Researcher: A tryptophan stands out on the β-sheet of this target, small ribosomal subunit protein bS6 from Atribacterota. We start with a 65-residue minibinder that covers it.

The target is: MNQYELGMVLRSTLNEEEVNQVVENVKSRITELGGECTETNVWGKRRLAHPINKQTEGIYVFLNFSLSPQSVKELVRTIQFIDSVLRHILVKDEKKKTAAKEKKPVETTEDTASPEPQPDGLEASDPESNDVQTPSE

The starting binder is: NEEERIARVMRAGRAVVRENEGEENRAVLFRRIRRRLARLGFSSQYAMFFYLNYFGESLVVEADQ

Structure prediction before any mutation:
């Protein structure tokens, strides 16, 4: 089993339900191939530096998963058949971790401090103080 | 904010592309982009975002199969 990362650009015309369906389709295929999806991160719509089929925006979705290397070609084939996926990048995860990685929900003690659920850096901690709030994290 | 983070990612990624003018192997280039962005505190997802956004093409990097 190797660790992989997959990024996809979806048609910007998809709504949330359609995006979720694509994500579930890919995750189900990973499971059918004996793998396990360990994280999903939907970034949403972003502007494209180079239009694809005259579209100037795309929806970006990222997955982390484990899969046998012998099954990678079948997964890629599945993705190529999903016509709402305009582009994809699949890479083997190399274990070069930085402390600031993509782990989203948890950031924790070692970091820190300021960002619990981060609505933004403008809040004040004082709850009724009259400024925007730090939620907590 | 997110727009500022994306702008930083795009500037750093374009710098790596310029520094590697002549590298025709996209996998090697992607790994260099990922390394530079990681040094700046950006996860691998940002390197994948840069690649997909800047080149507009698909890529499979299996490295050592």
């Amino acid at each position: 089993m190797n660790q992989y990362e997959l990024g996809m650009v979806l048609r910007s015309t998809l709504n949330e339900e359609e995006v979720n369906q694509v994500v579930e389709n890919v995750k189900s295929r990973i499971t059918e191939l004996g793998g396990e999806c360990t994280e999903t991160n939907v970034w949403g719509k972003r502007r494209l530096a180079h239009p694809i089929n005259k579209q100037t925006e795309g929806i970006y979705v990222f997955l982390n998963f484990s899969l046998s290397p012998q099954s990678v070609k079948e997964l890629v084939r599945t993705i190529q058949f999903i016509d709402s996926v305009l582009r994809h990048i699949l890479v083997k995860d190399e274990k070069k971790k930085t402390a600031a990685k993509e782990k989203k929900p948890v950031e924790t003690t070692e970091d820190t401090a300021s960002p619990e659920p981060q609505p933004d850096g403008l809040e004040a901690s004082d709850p009724e103080s009259n400024d925007v709030q730090t939620p907590s994290e | 904010n997110e727009e500022e983070r994306i702008a930083r990612v795009m500037r750093a990624g374009r710098a790596v592309v310029r520094e590697n003018e002549g590298e025709e192997n996209r996998a090697v280039l992607f790994r260099r982009i990922r390394r530079r962005l990681a040094r700046l505190g950006f996860s691998s997802q940002y390197a994948m975002f840069f690649y997909l956004n800047y080149f507009g093409e698909s890529l499979v990097v299996e490295a050592d199969q």

How do they meet?

Modeller: Every structure and every rise, fall or tie here is a computational estimate, not a measurement. The binder's third helix lies across the target's sheet, with Gln45, Tyr46 and Phe49 around that tryptophan, Trp43. Binder residues 59 to 61 form a strand that pairs with the target's backbone at His88, Leu90 and Lys92.

Researcher: Taking that design as the current lead, what do the binder mutations p.Ser58Leu and p.Glu62Val do?

Modeller: Computed binding stays about level, so neither is kept. Leucine lacks the hydroxyl that Ser58 offers target His88, though its backbone bonds there. The binder's strand slides, with Val62 taking over the pairing to target Leu90, so new contacts may simply replace old ones.

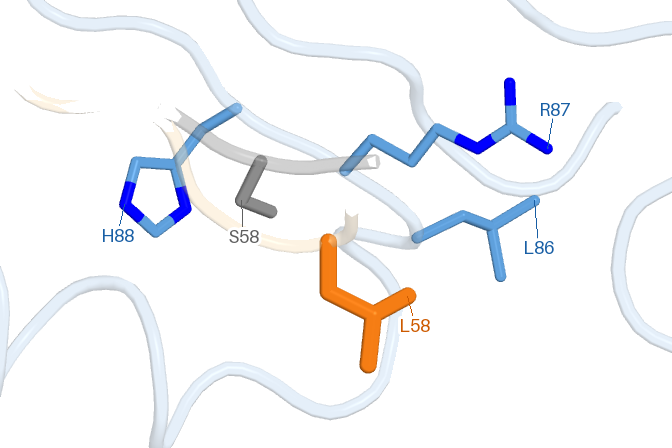
The p.Ser58Leu site near Leu86, Arg87 and His88, with the old side chain gray, the new one orange and target residues blue. The close-ups each come from a single predicted structure, whose polar contacts are dashed; some don't hold up in repeat predictions, and the text doesn't count them.

Researcher: And p.Phe55Tyr with p.Val60Leu?

Modeller: Computed binding hardly moves, and the lead stands. Binder position 55 has no lasting contact either way. On the strand, Leu60 still meets target Leu90 but loses Val76, so the extra bulk brings no evident benefit.

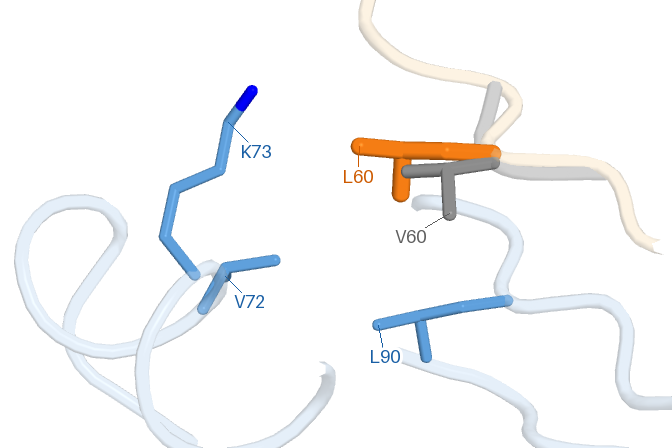
p.Val60Leu near target Val72, Lys73 and Leu90, with the old binder overlaid on the new pose.

Researcher: What about p.Leu52Met and p.Glu57Lys?

Modeller: It is a tie in computed binding, so both are dropped. Binder Leu52 sits over target Gly7, among Val9, Tyr60, Arg87, His88 and Ile89. Flexible, hydrophobic methionine keeps these and adds Met8 as the binder resettles. Position 57 only grazes the target with either charge.

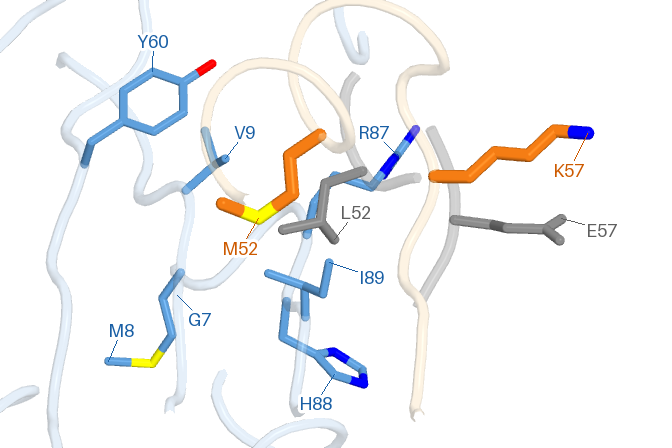
p.Leu52Met and p.Glu57Lys with target Gly7, Met8, Val9, Tyr60 and Arg87 to Ile89.

Researcher: How does a mutant with p.Gly41Ser, p.Phe49Leu and p.Leu52Gln fare?

Modeller: Computed binding goes down. Polar Gln52 retains only target Val9 and Ile89 from that largely hydrophobic hollow, and Leu49 loses the phenyl ring's contact with target Arg46. Either could be responsible; binder residue 41 stays off the interface.

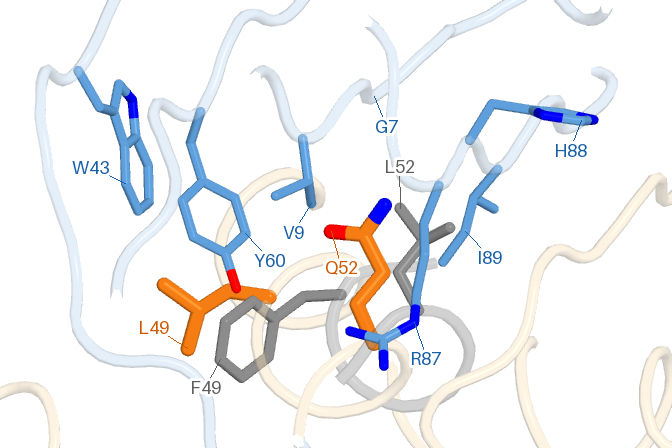
p.Leu52Gln and p.Phe49Leu amid target Gly7, Val9, Trp43, Tyr60 and Ile89.

Researcher: Suppose we combine p.Glu57Ala and p.Val60Glu.

Modeller: Computed binding is essentially unchanged, and we keep the starting design. Glu60 stays against target Val76 and trades the Leu90 contact for a hydrogen bond to His88, perhaps an even exchange. Ala57 remains peripheral.

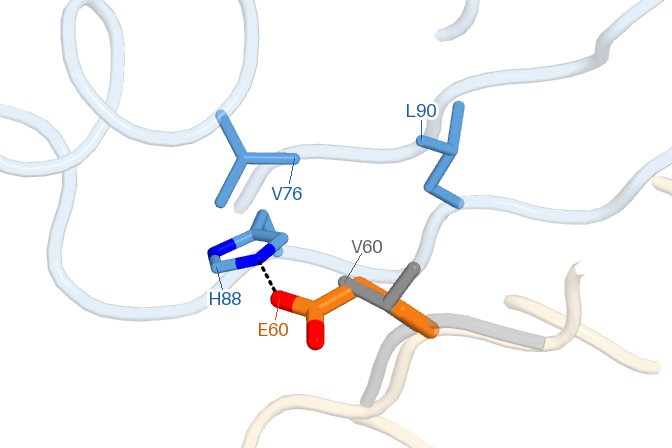
p.Val60Glu beside target Val76, His88 and Leu90.

Researcher: What happens with p.Ala7Glu and p.Glu62Leu?

Modeller: Computed binding goes up, and this mutant becomes the current lead. The contacts explain little. Glu7, in the first helix, is off the interface, while Leu62 brushes target Tyr4 as well as Val72 and Lys92. Leucine may suit that partly hydrophobic edge better than a carboxylate does.

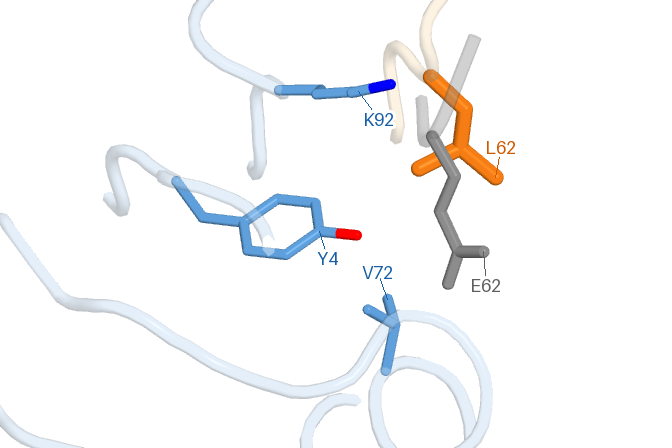
p.Glu62Leu near target Tyr4, Val72 and Lys92.

Researcher: On that background, what of p.Leu29Ile, p.Ser58Asn and p.Val60Glu?

Modeller: Computed binding goes up, so all three join the current lead. Asn58 preserves serine's hydrogen bonds to target His88 and also reaches Arg87. Glu60 exchanges target Leu90 for Val76 and a bond to His88, while binder Leu62 settles against target Tyr4 and Leu90. Ile29 makes no contact. Since p.Val60Glu was part of an earlier tie, its benefit, if any, may depend on its neighbours.

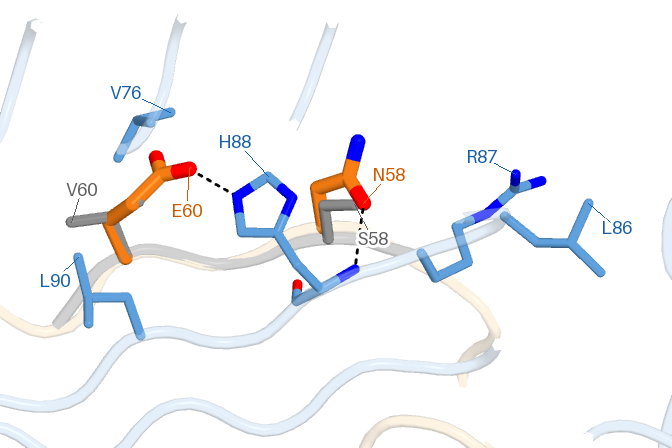
p.Ser58Asn and p.Val60Glu with target Val76, Arg87, His88 and Leu90.

Researcher: How about p.Glu7Ala, p.Leu52Phe and p.Asn53Gln?

Modeller: With these, computed binding goes down. Binder Asn53 bonds to the target's backbone at Arg47 and Ala49 and to Tyr60, while resting against Leu48. The longer glutamine keeps the backbone bonds and gains one to His50, but loses Tyr60 and Leu48. Phe52 keeps most of leucine's contacts, though its rigid ring may fit less well. Reverting position 7 could also contribute.

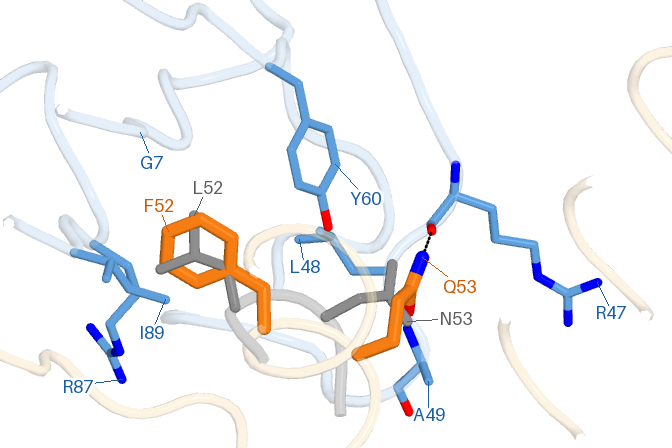
p.Leu52Phe and p.Asn53Gln among target Gly7, Arg47, Leu48, Ala49, Tyr60 and Ile89.

Researcher: What if we shorten two side chains, with p.Glu60Asp and p.Leu62Val?

Modeller: Computed binding goes down. Asp60 keeps glutamate's partners, but Val62 holds only target Val72, losing Tyr4 and Leu90. Binder Val61 also loses its backbone bond to target Lys92. The strand's end seems to loosen, despite new polar contacts from binder Arg34.

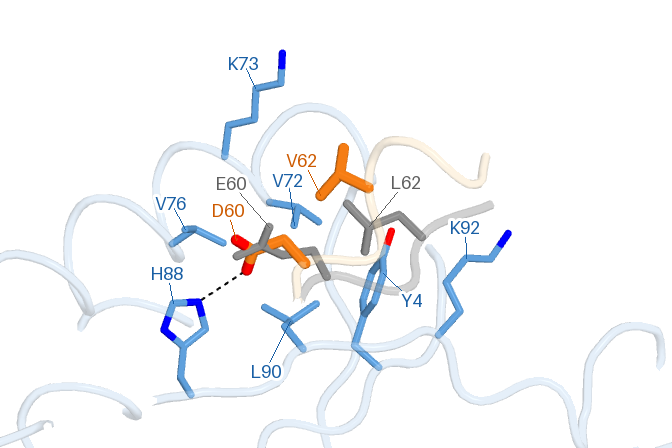
p.Leu62Val and p.Glu60Asp near target Tyr4, Val72, Val76, His88, Leu90 and Lys92.

Researcher: And p.Phe30His together with p.Phe49Leu?

Modeller: The pair sends computed binding down. His30, in the second helix, still meets target Ile89 and Val91, but puts a polar ring against hydrophobic side chains. Leu49 again misses target Arg46. New salt bridges from binder Arg34 apparently do not compensate.

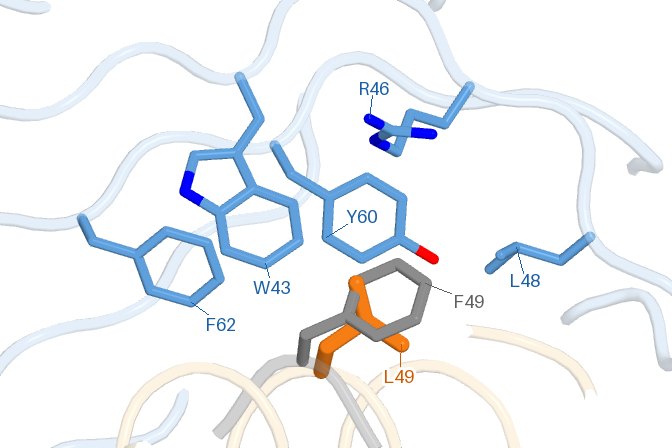
p.Phe49Leu with target Trp43, Arg46, Leu48, Tyr60 and Phe62.

Researcher: What do p.Ser44Asn and p.Gly56Ala give?

Modeller: Computed binding goes down, for no reason obvious from the contacts. Asn44 still bonds to target Glu5, and Ala56 keeps the backbone bond to target Arg87. Possibly the loop after the binder's third helix needs glycine's backbone freedom.

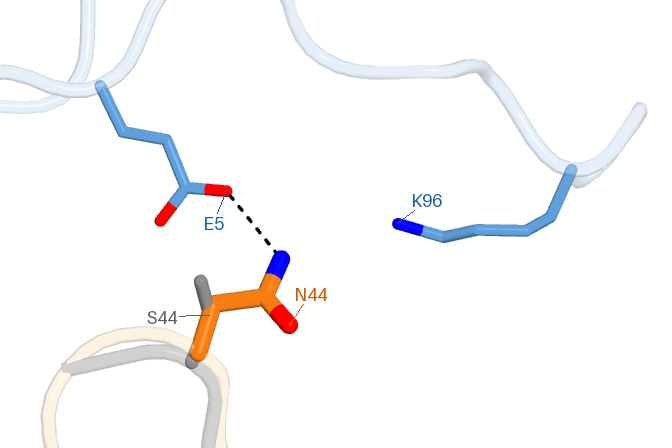
p.Ser44Asn near target Glu5 and Lys96.

Researcher: Take p.Tyr46Phe with p.Phe49Leu.

Modeller: Down goes computed binding. Phe46 rests against target Trp43 as tyrosine does. Leu49 picks up target Phe62 but loses Arg46. That recurring loss suggests a flat ring is better at spanning target Trp43, Arg46 and Tyr60, although p.Phe49Leu never appears alone.

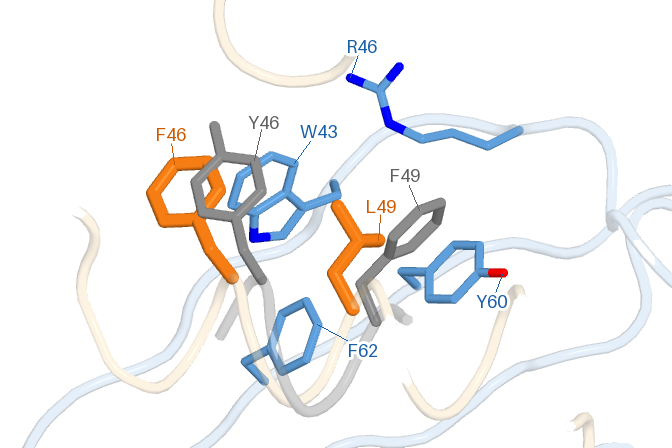
p.Phe49Leu and p.Tyr46Phe around target Trp43, Arg46, Tyr60 and Phe62.

Researcher: What about p.Phe49Gln, p.Gly56Glu and p.Val61Ser?

Modeller: Computed binding goes down. Gln49 also misses target Arg46. Ser61 loses both valine's contact with target Val91 and its backbone pairing with Leu90 and Lys92, consistent with serine's weaker preference for strands. Glu56 gains a bond to target His50, but the binder moves and its Leu62 leaves target Tyr4 and Val72.

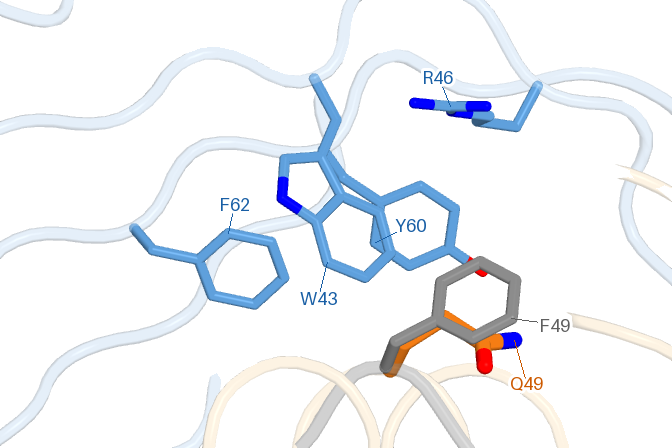
p.Phe49Gln beside target Trp43, Arg46, Tyr60 and Phe62.

Researcher: How does the mutant carrying p.Tyr54His and p.Glu60Asp compare?

Modeller: Against the current lead, computed binding goes down. His54 loses the backbone bond to target His50. Asp60 still bonds to target His88, yet binder Val61 again lets go of target Lys92, and Leu62 loses target Tyr4 and Leu90. Both aspartate mutants share that fraying, so the shorter acid may distort the strand.

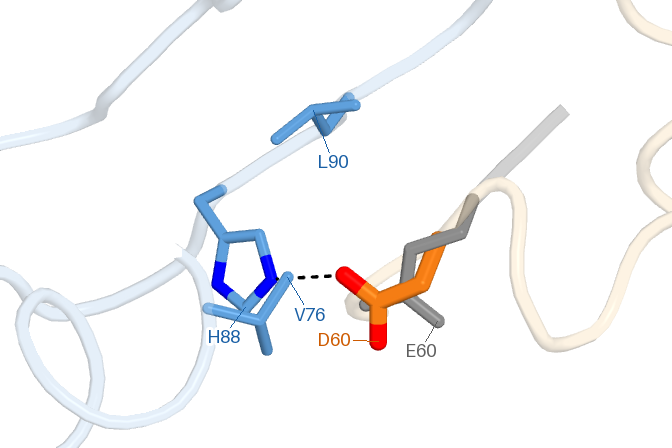
p.Glu60Asp with target Val76, His88 and Leu90.

Researcher: And p.Phe30Val, p.Gln45Leu and p.Val61Ala?

Modeller: Here computed binding goes down. Leu45 occupies glutamine's place but cannot form its hydrogen bonds to target Asn41 and Trp43. The smaller Val30 loses target Val91, while Ala61 keeps valine's contacts. Lost polar bonds and thinner packing are both plausible causes.

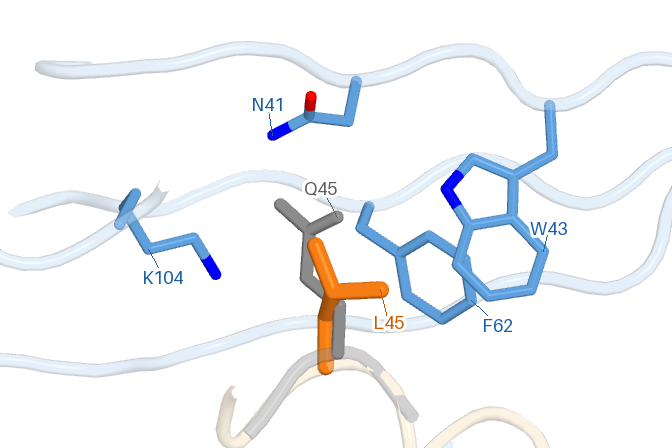
p.Gln45Leu near target Asn41, Trp43 and Phe62, with the old binder overlaid on the new pose.

Researcher: What comes of p.Glu57Ala with p.Leu62Val?

Modeller: Computed binding goes down. The binder repositions, and Val62 keeps target Tyr4 and Leu90 but loses Val72. Ala57 is marginal and featured in an earlier tie, which points towards valine being too short to cover the whole patch.

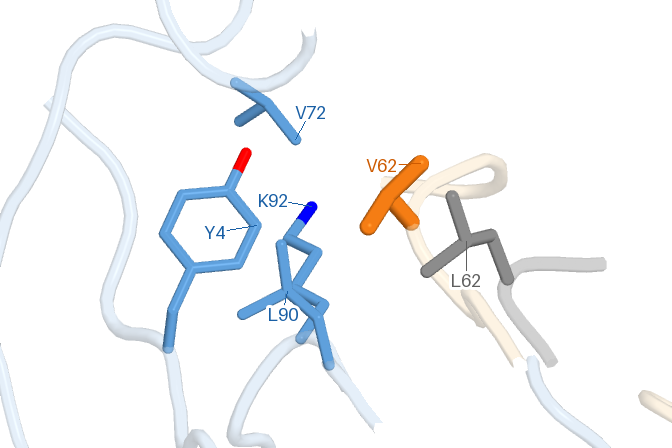
p.Leu62Val among target Tyr4, Val72, Leu90 and Lys92.

Researcher: What about p.Ala63Glu and p.Asp64Pro in the binder's tail?

Modeller: Computed binding goes up, making this the current lead. Neither new residue holds a contact with the target. However, Asp64 sits near target Glu94, so replacing it probably relieves repulsion between like charges. Proline may also stiffen the tail, and a contribution from Glu63 cannot be excluded.

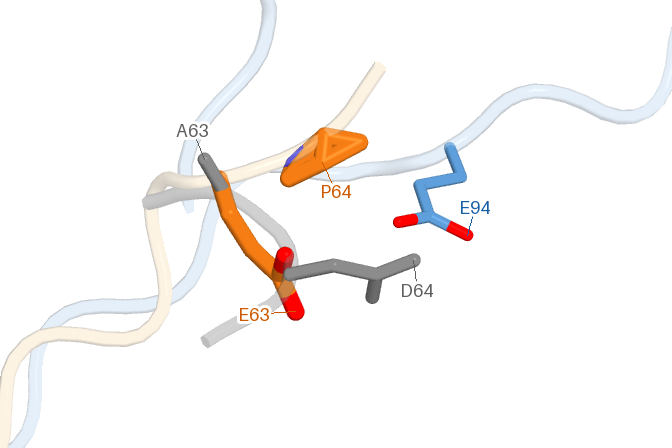
p.Asp64Pro and p.Ala63Glu near target Glu94, with the old binder overlaid on the new pose.

Researcher: And p.Phe30Met with p.Gln45His?

Modeller: Computed binding goes down, so the lead is retained. His45 bonds to target Asn41 and Asn64 but gives up glutamine's hydrogen bond and packing with Trp43. Met30 still meets target Ile89 and Val91, though perhaps less snugly than a ring.

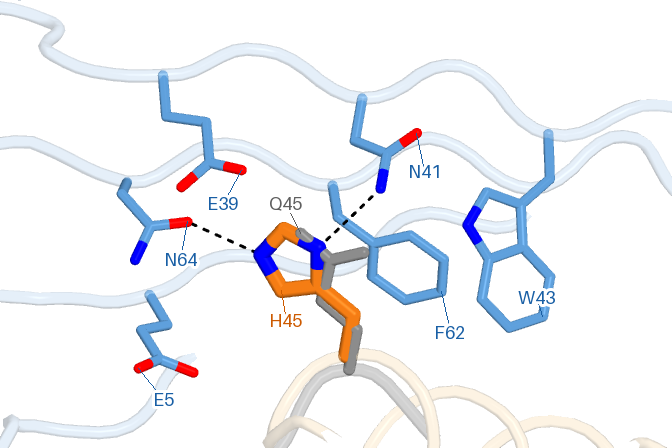
p.Gln45His with target Asn41, Trp43, Phe62 and Asn64.

Researcher: Which design comes out best overall?

Modeller: The one carrying p.Ala7Glu, p.Leu29Ile, p.Ser58Asn, p.Val60Glu, p.Glu62Leu, p.Ala63Glu and p.Asp64Pro. Its computed binding is far above the start, and its interface is predicted with confidence.

Its sequence is: NEEERIERVMRAGRAVVRENEGEENRAVIFRRIRRRLARLGFSSQYAMFFYLNYFGENLEVLEPQ

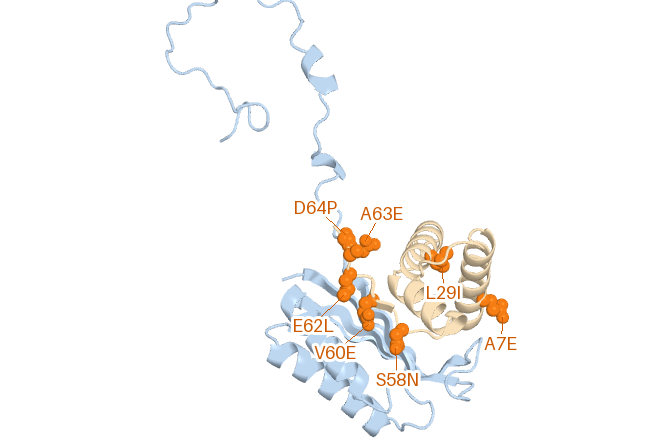
The final complex, with the target pale blue, the binder pale orange and side chains that differ from the start as orange spheres.

Researcher: So what does this target want from a binder?

Modeller: The predictions favor a helix on the sheet and a strand along its edge, though the mutations come in groups, so individual roles are inferred. On the helix, they favor Gln45 bonding to target Trp43, aromatic Phe49 reaching target Arg46, leucine or methionine at 52 over target Gly7, and Asn53 bonding to the target's loop and Tyr60. Binder Phe30 covers target Ile89 and Val91, and Ser44, Tyr54 and Gly56 are best retained.

Along the strand, they favor Asn58 and Glu60 around target His88, Val61 maintaining the backbone pairing, and a hydrophobic side chain as long as leucine at 62. They disfavor polar replacements at binder positions 30, 49, 52 and 61, shorter side chains at 60 and 62, and an acid at 64 beside target Glu94.